Side-chain substitutions in an antibody Fv designed against ferredoxin

The starting design was an antibody Fv that sat on ferredoxin with its heavy chain against a cluster of acidic residues and its light chain over a neighbouring hydrophobic patch. All structures and binding effects described here were computed, not measured.

Ferredoxin target: MRIHIDQDECIECGLCASTCPDVFEQNEGQKANIVKCYQLGGASDGEVGEPLQKCAEEAAASCPVEAIDTGD

Starting design: VH: QVQLVQSGAEVKKPGASVKVSCKAFGYTFTKRYMHWVRQAPGQGLEWVGWIGLSTGKTKYAQKFQGRVTMTRDTSISTAYMELSRLRSDDTAVYYCARMPRSPVDPFQNVWGQGTMVTVSS VL: DIQMTQSPSSVSASVGDRVTIACRASQDIIFVVNWYQQRPGKAPQLLIYAASKLASGVPSRFSGSGSGTDFTLTINSLQPEDFATYYCQQLFQLPRTFGGGTKLEIK

Structure prediction before any mutation:
Amino acid sequence: MRIHIDQDECIECGLCASTCPDVFEQNEGQKANIVKCYQLGGASDGEVGEPLQKCAEEAAASCPVEAIDTGD
Amino acid sequence: QVQLVQSGAEVKKPGASVKVSCKAFGYTFTKRYMHWVRQAPGQGLEWVGWIGLSTGKTKYAQKFQGRVTMTRDTSISTAYMELSRLRSDDTAVYYCARMPRSPVDPFQNVWGQGTMVTVSS
Amino acid sequence: DIQMTQSPSSVSASVGDRVTIACRASQDIIFVVNWYQQRPGKAPQLLIYAASKLASGVPSRFSGSGSGTDFTLTINSLQPEDFATYYCQQLFQLPRTFGGGTKLEIK
Repeated sequence: MRIHIDQDECIECGLCASTCPDVFEQNEGQKANIVKCYQLGGASDGEVGEPLQKCAEEAAASCPVEAIDTGD
Repeated sequence: QVQLVQSGAEVKKPGASVKVSCKAFGYTFTKRYMHWVRQAPGQGLEWVGWIGLSTGKTKYAQKFQGRVTMTRDTSISTAYMELSRLRSDDTAVYYCARMPRSPVDPFQNVWGQGTMVTVSS
Repeated sequence: DIQMTQSPSSVSASVGDRVTIACRASQDIIFVVNWYQQRPGKAPQLLIYAASKLASGVPSRFSGSGSGTDFTLTINSLQPEDFATYYCQQLFQLPRTFGGGTKLEIK
């Protein structure tokens, strides 16, 4: 599963990191990142395997500004 | 210019179904979500649900679960909401909307014009 | 579901007045609140997102504040076009519930 965070749209609410901490991280006052081991070329792009797909999709669906895209 | 254009007003009898369409113009349809919100005459806004326009995945407010179906046809940039087993308290204006995300996105807050659905005997 | 309690339900004011509208969430929602303006016969339009950030094109006489459970929308120096109904909405969880609305009427 490919994951993209539109960091410009991110409002820094921390919900994605709370919902799926294995995939998303966010320090207070900073934009959301994909955790380093799943990054593809930068903090806003990544890929995860099947065990993490469900929680990544839940985080994307719950994002209040819809800043997280998931796909194949 | 980003625009959402909804189908026209409908009058239905109790027990019937209604299907409201929402056609998008001027942007990439398959990104993010389409929300549906209704407003009974003289009342406030009520969130019905949303559909992921790329994935087709849906989430509905509990009170509509089992009566509402949201779909989309990406080939014509159109979202649909169907409400079944209509009751008189389903009389409302139904809006489709692209919910706001951030001020850096020029397509932030876009609502359709609304579709009046009247349920009467 | 998160309930959003809006007060007052209506308010009468004059052009030039300052008006404050309150919205209270039934649980902590951090700052994940939008405010909307709806003129009669029109669809809602976004004013404020993330509790305090102005949407594009919204006049600076509008402001929002609050965090946790208590949020306010303030309109400084009311203009004739501001007489409308205002709604808060929480986006902390699904369903994305709205407040009951506050109708702002000319005095």

Residues are numbered sequentially along each chain, not by an antibody scheme. Heavy-chain Arg32 formed salt bridges with target Asp6, Glu9 and Asp69, heavy-chain Arg101 with target Glu9, and heavy-chain Lys57 with target Glu57. Heavy-chain Tyr33 and His35 held target Glu66. Light-chain Phe31, Val32, Tyr49, Ala50, Leu91 and Phe92 covered target Ile11, Cys13, Leu15 and Pro64, while light-chain Arg96 hydrogen-bonded to the backbone of target Ser62 and Cys63. Each round was compared with the parent sequence, the best design up to that point.

In round 1, with heavy-chain Arg32→Lys and Ser102→Ile, the binder was expected to bind much more tightly. Lys32 kept only the salt bridge to target Glu9 but bonded to the backbone of Val65 as well as Glu66. Ile102 laid its hydrophobic side chain against target Val65 and bonded through its backbone to Glu9. Heavy-chain Lys31 and Arg101 took over target Asp69 and Asp6, and heavy-chain Asp105 no longer sat near the like charge of target Glu9. Better-distributed charge pairing may have helped, though neither substitution was tested alone. Both were carried forward.

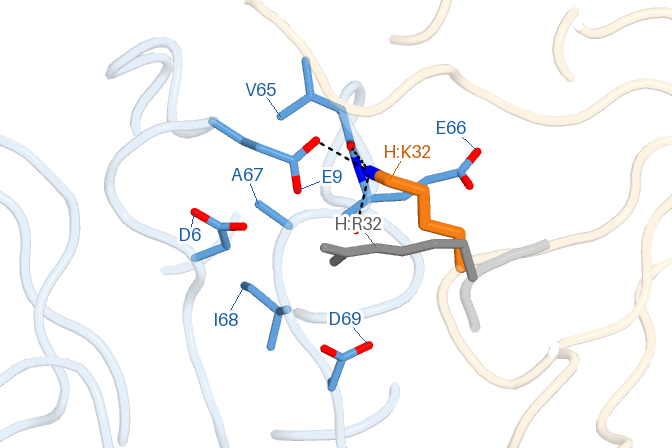
Heavy-chain Arg32→Lys near target Asp6, Glu9, Glu66 and Asp69, with the old side chain gray, the new one orange and target residues blue. Dashes in these pictures mark polar contacts in a single prediction; the text goes by what most predictions agree on, which may be fewer bonds.

In round 2, with heavy-chain Lys32→Asp and Tyr33→Leu and light-chain Phe31→Met and Val32→Ala in place, predicted binding was far weaker than for the parent sequence. No reliable pose emerged. A carboxylate near target Glu9 and Glu66 would probably be repelled, and the smaller light-chain residues may have covered target Ile11, Cys13 and Pro64 less well.

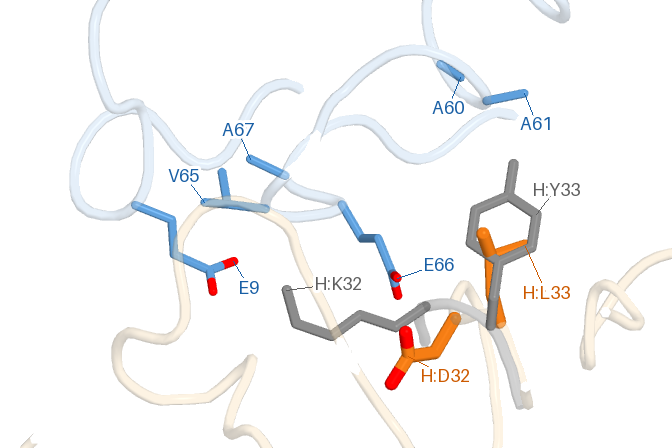
Heavy-chain Lys32→Asp and Tyr33→Leu, laid onto the earlier pose beside target Glu9, Ala61 and Glu66.

The round 3 variant, heavy-chain Lys32→Arg, Lys57→Leu and Ile102→Ser with light-chain Phe92→Tyr, was predicted to lose much affinity. It undid round 1, giving up both positions' contacts with target Val65. Leu57 still touched target Glu57 but could not pair with its charge, while Tyr92 rested on target Leu15 as phenylalanine had.

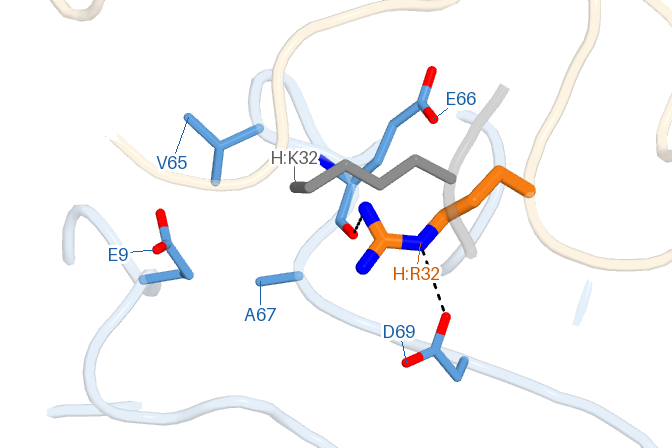
Heavy-chain Lys32→Arg near target Glu9, Val65, Glu66 and Asp69.

The round 4 variant, heavy-chain Tyr33→Phe and Ile102→Ser, looked in the model like a far worse binder than the parent sequence. Phe33 preserved the tyrosine's contacts with target Glu66, but Ser102 held neither Glu9 nor Val65. Heavy-chain Lys32 also lost its bond to target Val65, so a looser grip there was one possible cause.

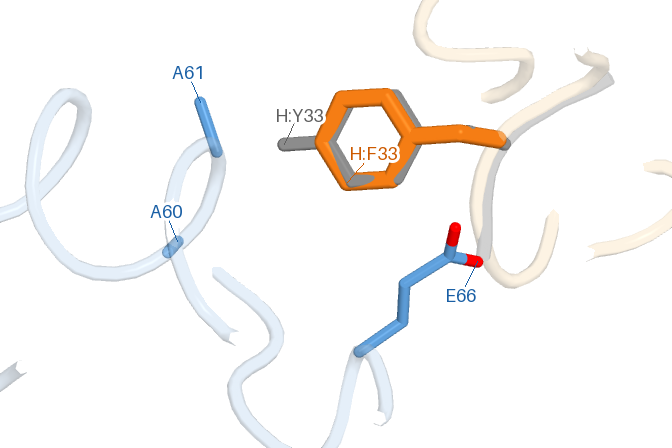
Heavy-chain Tyr33→Phe beside target Ala60, Ala61 and Glu66.

In round 5, binding was evaluated for heavy-chain Tyr33→Arg and Ile102→Trp, which hurt predicted affinity. Arg33 stayed on target Glu66 and added a bond to the Ala60 backbone. The bulky Trp102 lay against target Glu9 instead of Val65, and light-chain Ile30 and Tyr49 left target Leu15 and Ile11. The lost hydrophobic contact may have outweighed the gains.

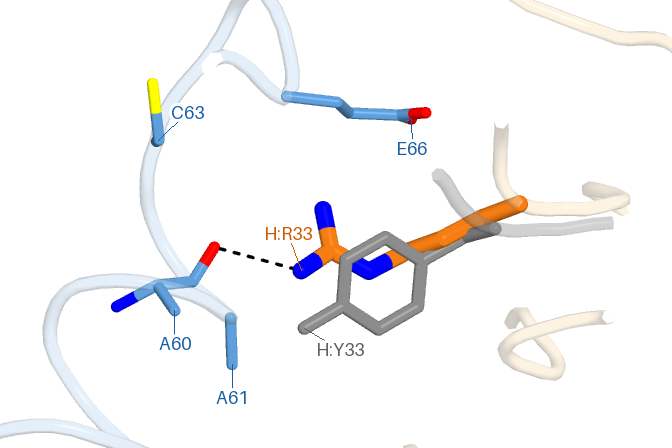
Heavy-chain Tyr33→Arg beside target Ala60, Ala61 and Glu66.

In round 6, the computed consequence of heavy-chain Lys31→Thr, Arg101→Lys and Ile102→Ser with light-chain Ile30→Thr was greatly weakened binding. Thr31 lost the salt bridge to target Asp69, and Lys101 only grazed target Asp6, the arginine's former partner. The small, polar Ser102 and Thr30 gave up packing on target Val65 and on Cys13 and Leu15, respectively. Both halves of the interface thus lost contacts.

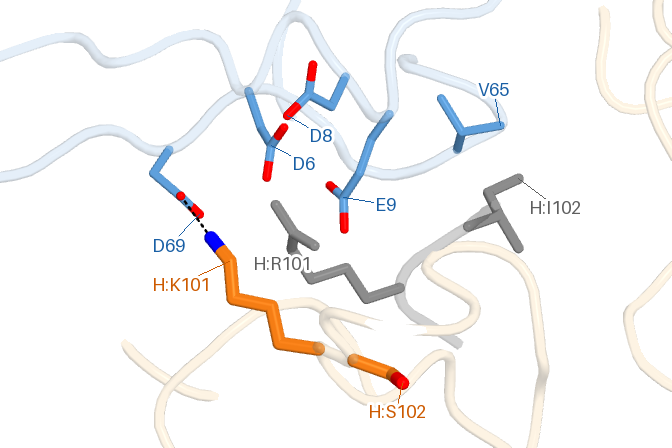
Heavy-chain Arg101→Lys and Ile102→Ser near target Asp6, Glu9, Val65 and Asp69.

In round 7, with heavy-chain Pro100→Val and light-chain Phe31→Trp, the binder was expected to bind much less tightly. It adopted a different pose, in which Val100 reached target Val65 and Glu66 but Trp31 lost the phenylalanine's hold on target Ile11 and Cys13. The proline had hardly touched the target, though its rigid ring may have shaped the loop.

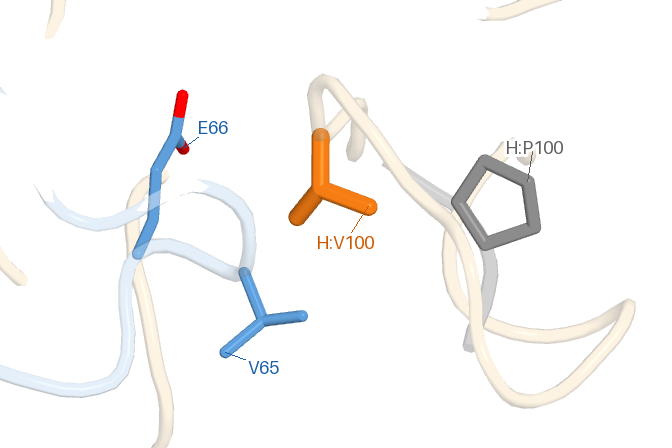
Heavy-chain Pro100→Val near target Val65 and Glu66, with the old binder laid onto the new pose.

In round 8, with heavy-chain Tyr33→Ile and Ser54→Met and light-chain Phe31→Trp and Arg96→Tyr in place, modelled binding was far weaker than for the parent sequence. The variant could not be placed with confidence, so no new contacts explained the result. The replaced residues had supplied packing on target Glu66, Ile11 and Cys13 and a bond to the Ala61 backbone.

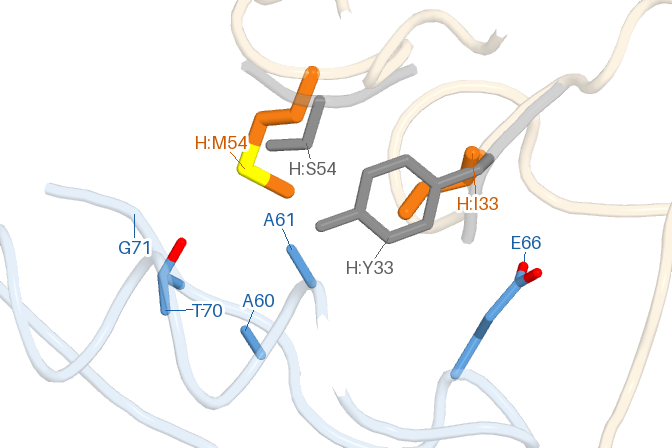
Heavy-chain Tyr33→Ile and Ser54→Met, laid onto the earlier pose beside target Ala61, Glu66 and Thr70.

The round 9 variant, heavy-chain Gly52→Arg, Arg101→Lys and Phe107→His with light-chain Leu94→Tyr, was predicted to gain affinity. Where glycine had made no lasting contact, the long, cationic Arg52 paired with target Asp69 and Asp72 and hydrogen-bonded to Thr70. Tyr94 newly packed against target Ala61 and bonded to its backbone. Lys101 paired with target Glu9 as well as Asp6, while position 107 stayed off the target. The wider interface probably outweighed the losses, which included the bridge from heavy-chain Lys31 to target Asp69. All four substitutions entered the parent sequence.

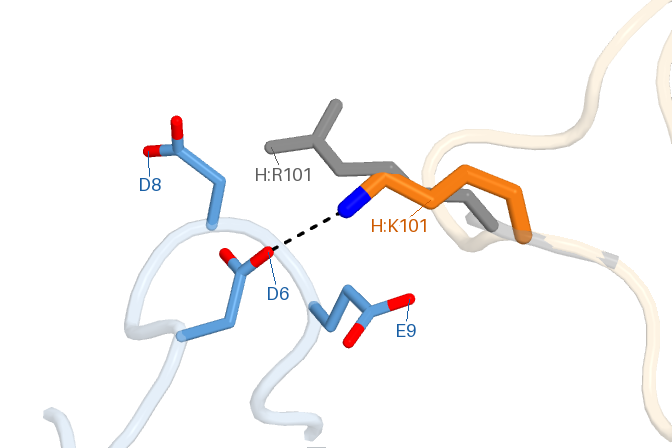
Heavy-chain Arg101→Lys near target Asp6, Asp8 and Glu9.

The round 10 variant, heavy-chain Tyr33→Lys, His35→Lys, Arg52→Lys and Met99→Phe, looked in the model like a far worse binder than the new parent sequence. All three lysines found acidic partners, but the pose shifted. Lys52 missed target Thr70 and Asp72, Phe99 lost the methionine's packing on target Val65 and Glu66, and Lys33 lost the tyrosine's on target Ala61 and Glu66. Extra positive charge apparently could not replace close fit.

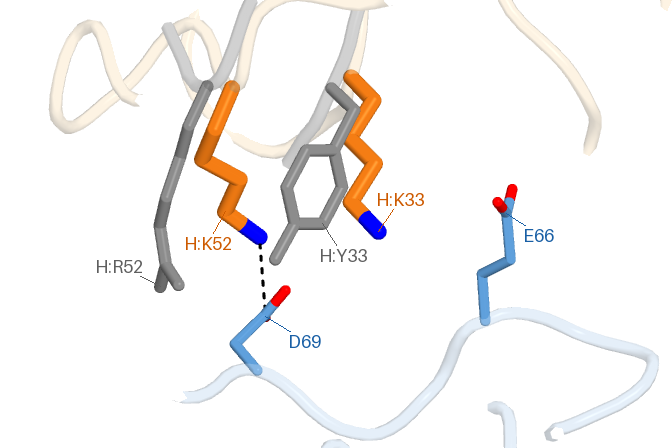
Heavy-chain Arg52→Lys and Tyr33→Lys near target Glu66 and Asp69, with the old binder laid onto the new pose.

In round 11, binding was evaluated for heavy-chain Tyr33→Gln and Ile102→Leu with light-chain Phe92→Arg and Tyr94→Leu, which badly hurt predicted affinity. The pose was too uncertain to read. Removing the aromatic rings that had rested on target Leu15, Ala61 and Glu66 was a plausible cause.

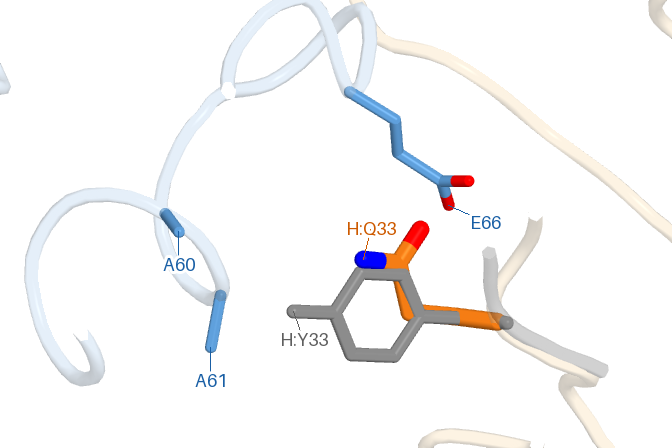
Heavy-chain Tyr33→Gln, laid onto the earlier pose beside target Ala60, Ala61 and Glu66.

In round 12, the computed consequence of heavy-chain Lys32→Arg, Tyr33→Asn, Lys57→His and Ile102→Asn was weakened binding. Arg32 traded target Glu66 for a salt bridge with Glu9, Asn33 no longer covered target Ala61, His57 lost the bridge to target Glu57, and Asn102 left target Val65. Heavy-chain Arg52 also released target Thr70 and Asp72. A new bridge from heavy-chain Lys59 to target Glu58 seemingly did not compensate.

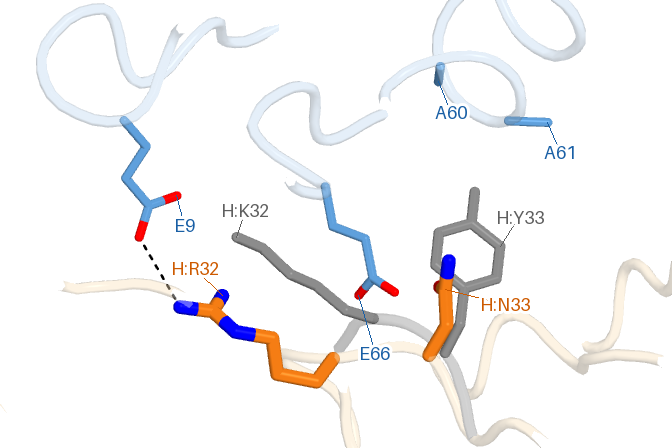
Heavy-chain Lys32→Arg and Tyr33→Asn near target Glu9, Ala61 and Glu66.

In round 13, with heavy-chain Met99→Gln and light-chain Val32→Thr, Leu91→Arg and Arg96→His, the binder was expected to bind less tightly. Gln99 packed as methionine had, and Arg91 added a salt bridge to target Glu66 and a bond to the Pro64 backbone. However, Thr32 left target Leu15, and the shorter His96 lost the backbone bonds to target Ser62 and Cys63, which may have mattered more.

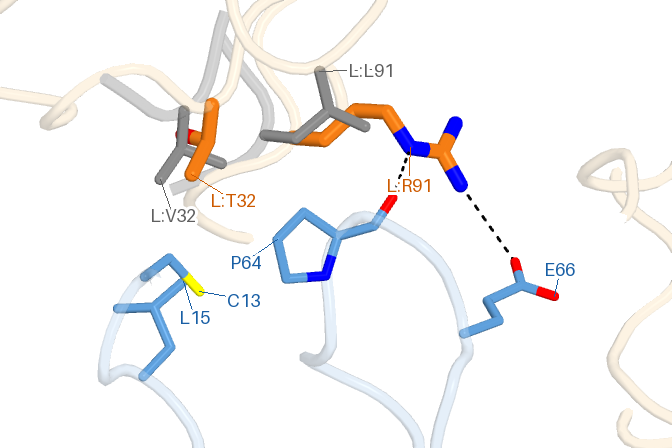
Light-chain Leu91→Arg and Val32→Thr near target Leu15, Pro64 and Glu66.

In round 14, with heavy-chain Ser54→Lys and light-chain Phe92→Tyr in place, predicted binding was about the same as for the parent sequence. Lys54 gained a bond to the backbone of target Thr70, but heavy-chain Arg52 lost its bridge to target Asp72, suggesting an even trade. Tyr92 kept the ring contact with target Leu15. Neither substitution was retained.

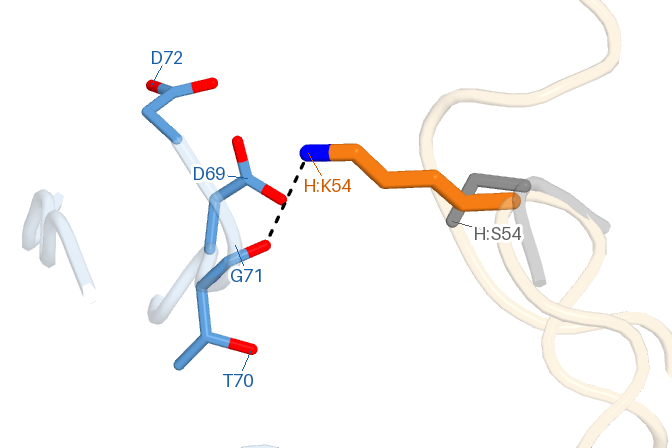
Heavy-chain Ser54→Lys beside target Asp69, Thr70 and Asp72.

The round 15 variant, heavy-chain Lys101→Arg and Ile102→Ser, was predicted to keep roughly the affinity of the parent sequence, which stayed unchanged. Arg101 lacked the bridges to target Asp6 and Glu9, and Ser102 lost the contacts with target Glu9 and Val65. The contacts did not explain this tolerance, but Ile102 appeared dispensable in this background.

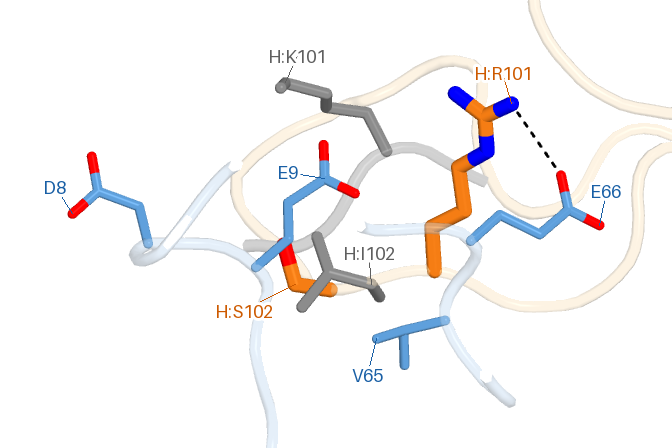
Heavy-chain Lys101→Arg and Ile102→Ser near target Glu9, Val65 and Glu66, with the old binder laid onto the new pose.

The best design overall came from round 9. It had a confidently modelled interface and was predicted to bind far better than the start. It carried heavy-chain Arg32→Lys, Gly52→Arg, Arg101→Lys, Ser102→Ile and Phe107→His, with light-chain Leu94→Tyr.

Final design: VH: QVQLVQSGAEVKKPGASVKVSCKAFGYTFTKKYMHWVRQAPGQGLEWVGWIRLSTGKTKYAQKFQGRVTMTRDTSISTAYMELSRLRSDDTAVYYCARMPKIPVDPHQNVWGQGTMVTVSS VL: DIQMTQSPSSVSASVGDRVTIACRASQDIIFVVNWYQQRPGKAPQLLIYAASKLASGVPSRFSGSGSGTDFTLTINSLQPEDFATYYCQQLFQYPRTFGGGTKLEIK

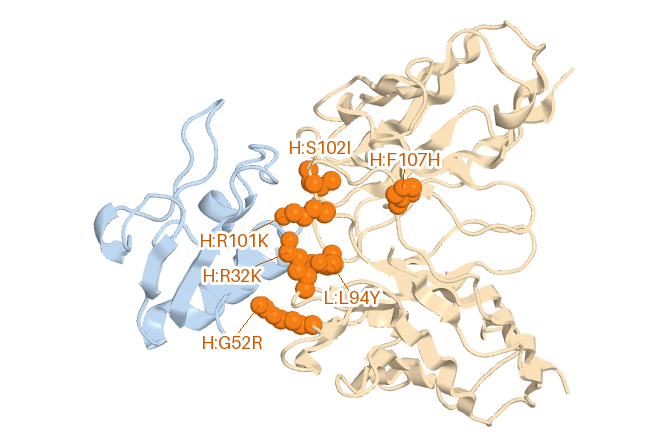
The whole final complex, with the target pale blue, the binder pale orange and side chains that differ from the start as orange spheres.

The predictions favored long, positive side chains placed against the target's acids: heavy-chain Arg52 at Asp69 and Asp72, Lys57 at Glu57, and lysine or arginine at 101 near Glu9. Around target Ala61, Val65 and Glu66, they favored packing and hydrogen bonds from heavy-chain Lys32, Tyr33, His35 and Met99 and light-chain Tyr94, with the value of heavy-chain Ile102 depending on context. Over target Ile11, Cys13, Leu15 and Pro64, they favored nonpolar light-chain Phe31, Val32 and Leu91 and an aromatic ring at 92, with light-chain Arg96 bonding to the nearby target backbone.

Because substitutions always came in groups, these preferences remained inferences. The predictions favored avoiding an acid at heavy-chain 32, replacement of heavy-chain Tyr33 or light-chain Phe31 or Arg96, and positive charge added at the expense of packing.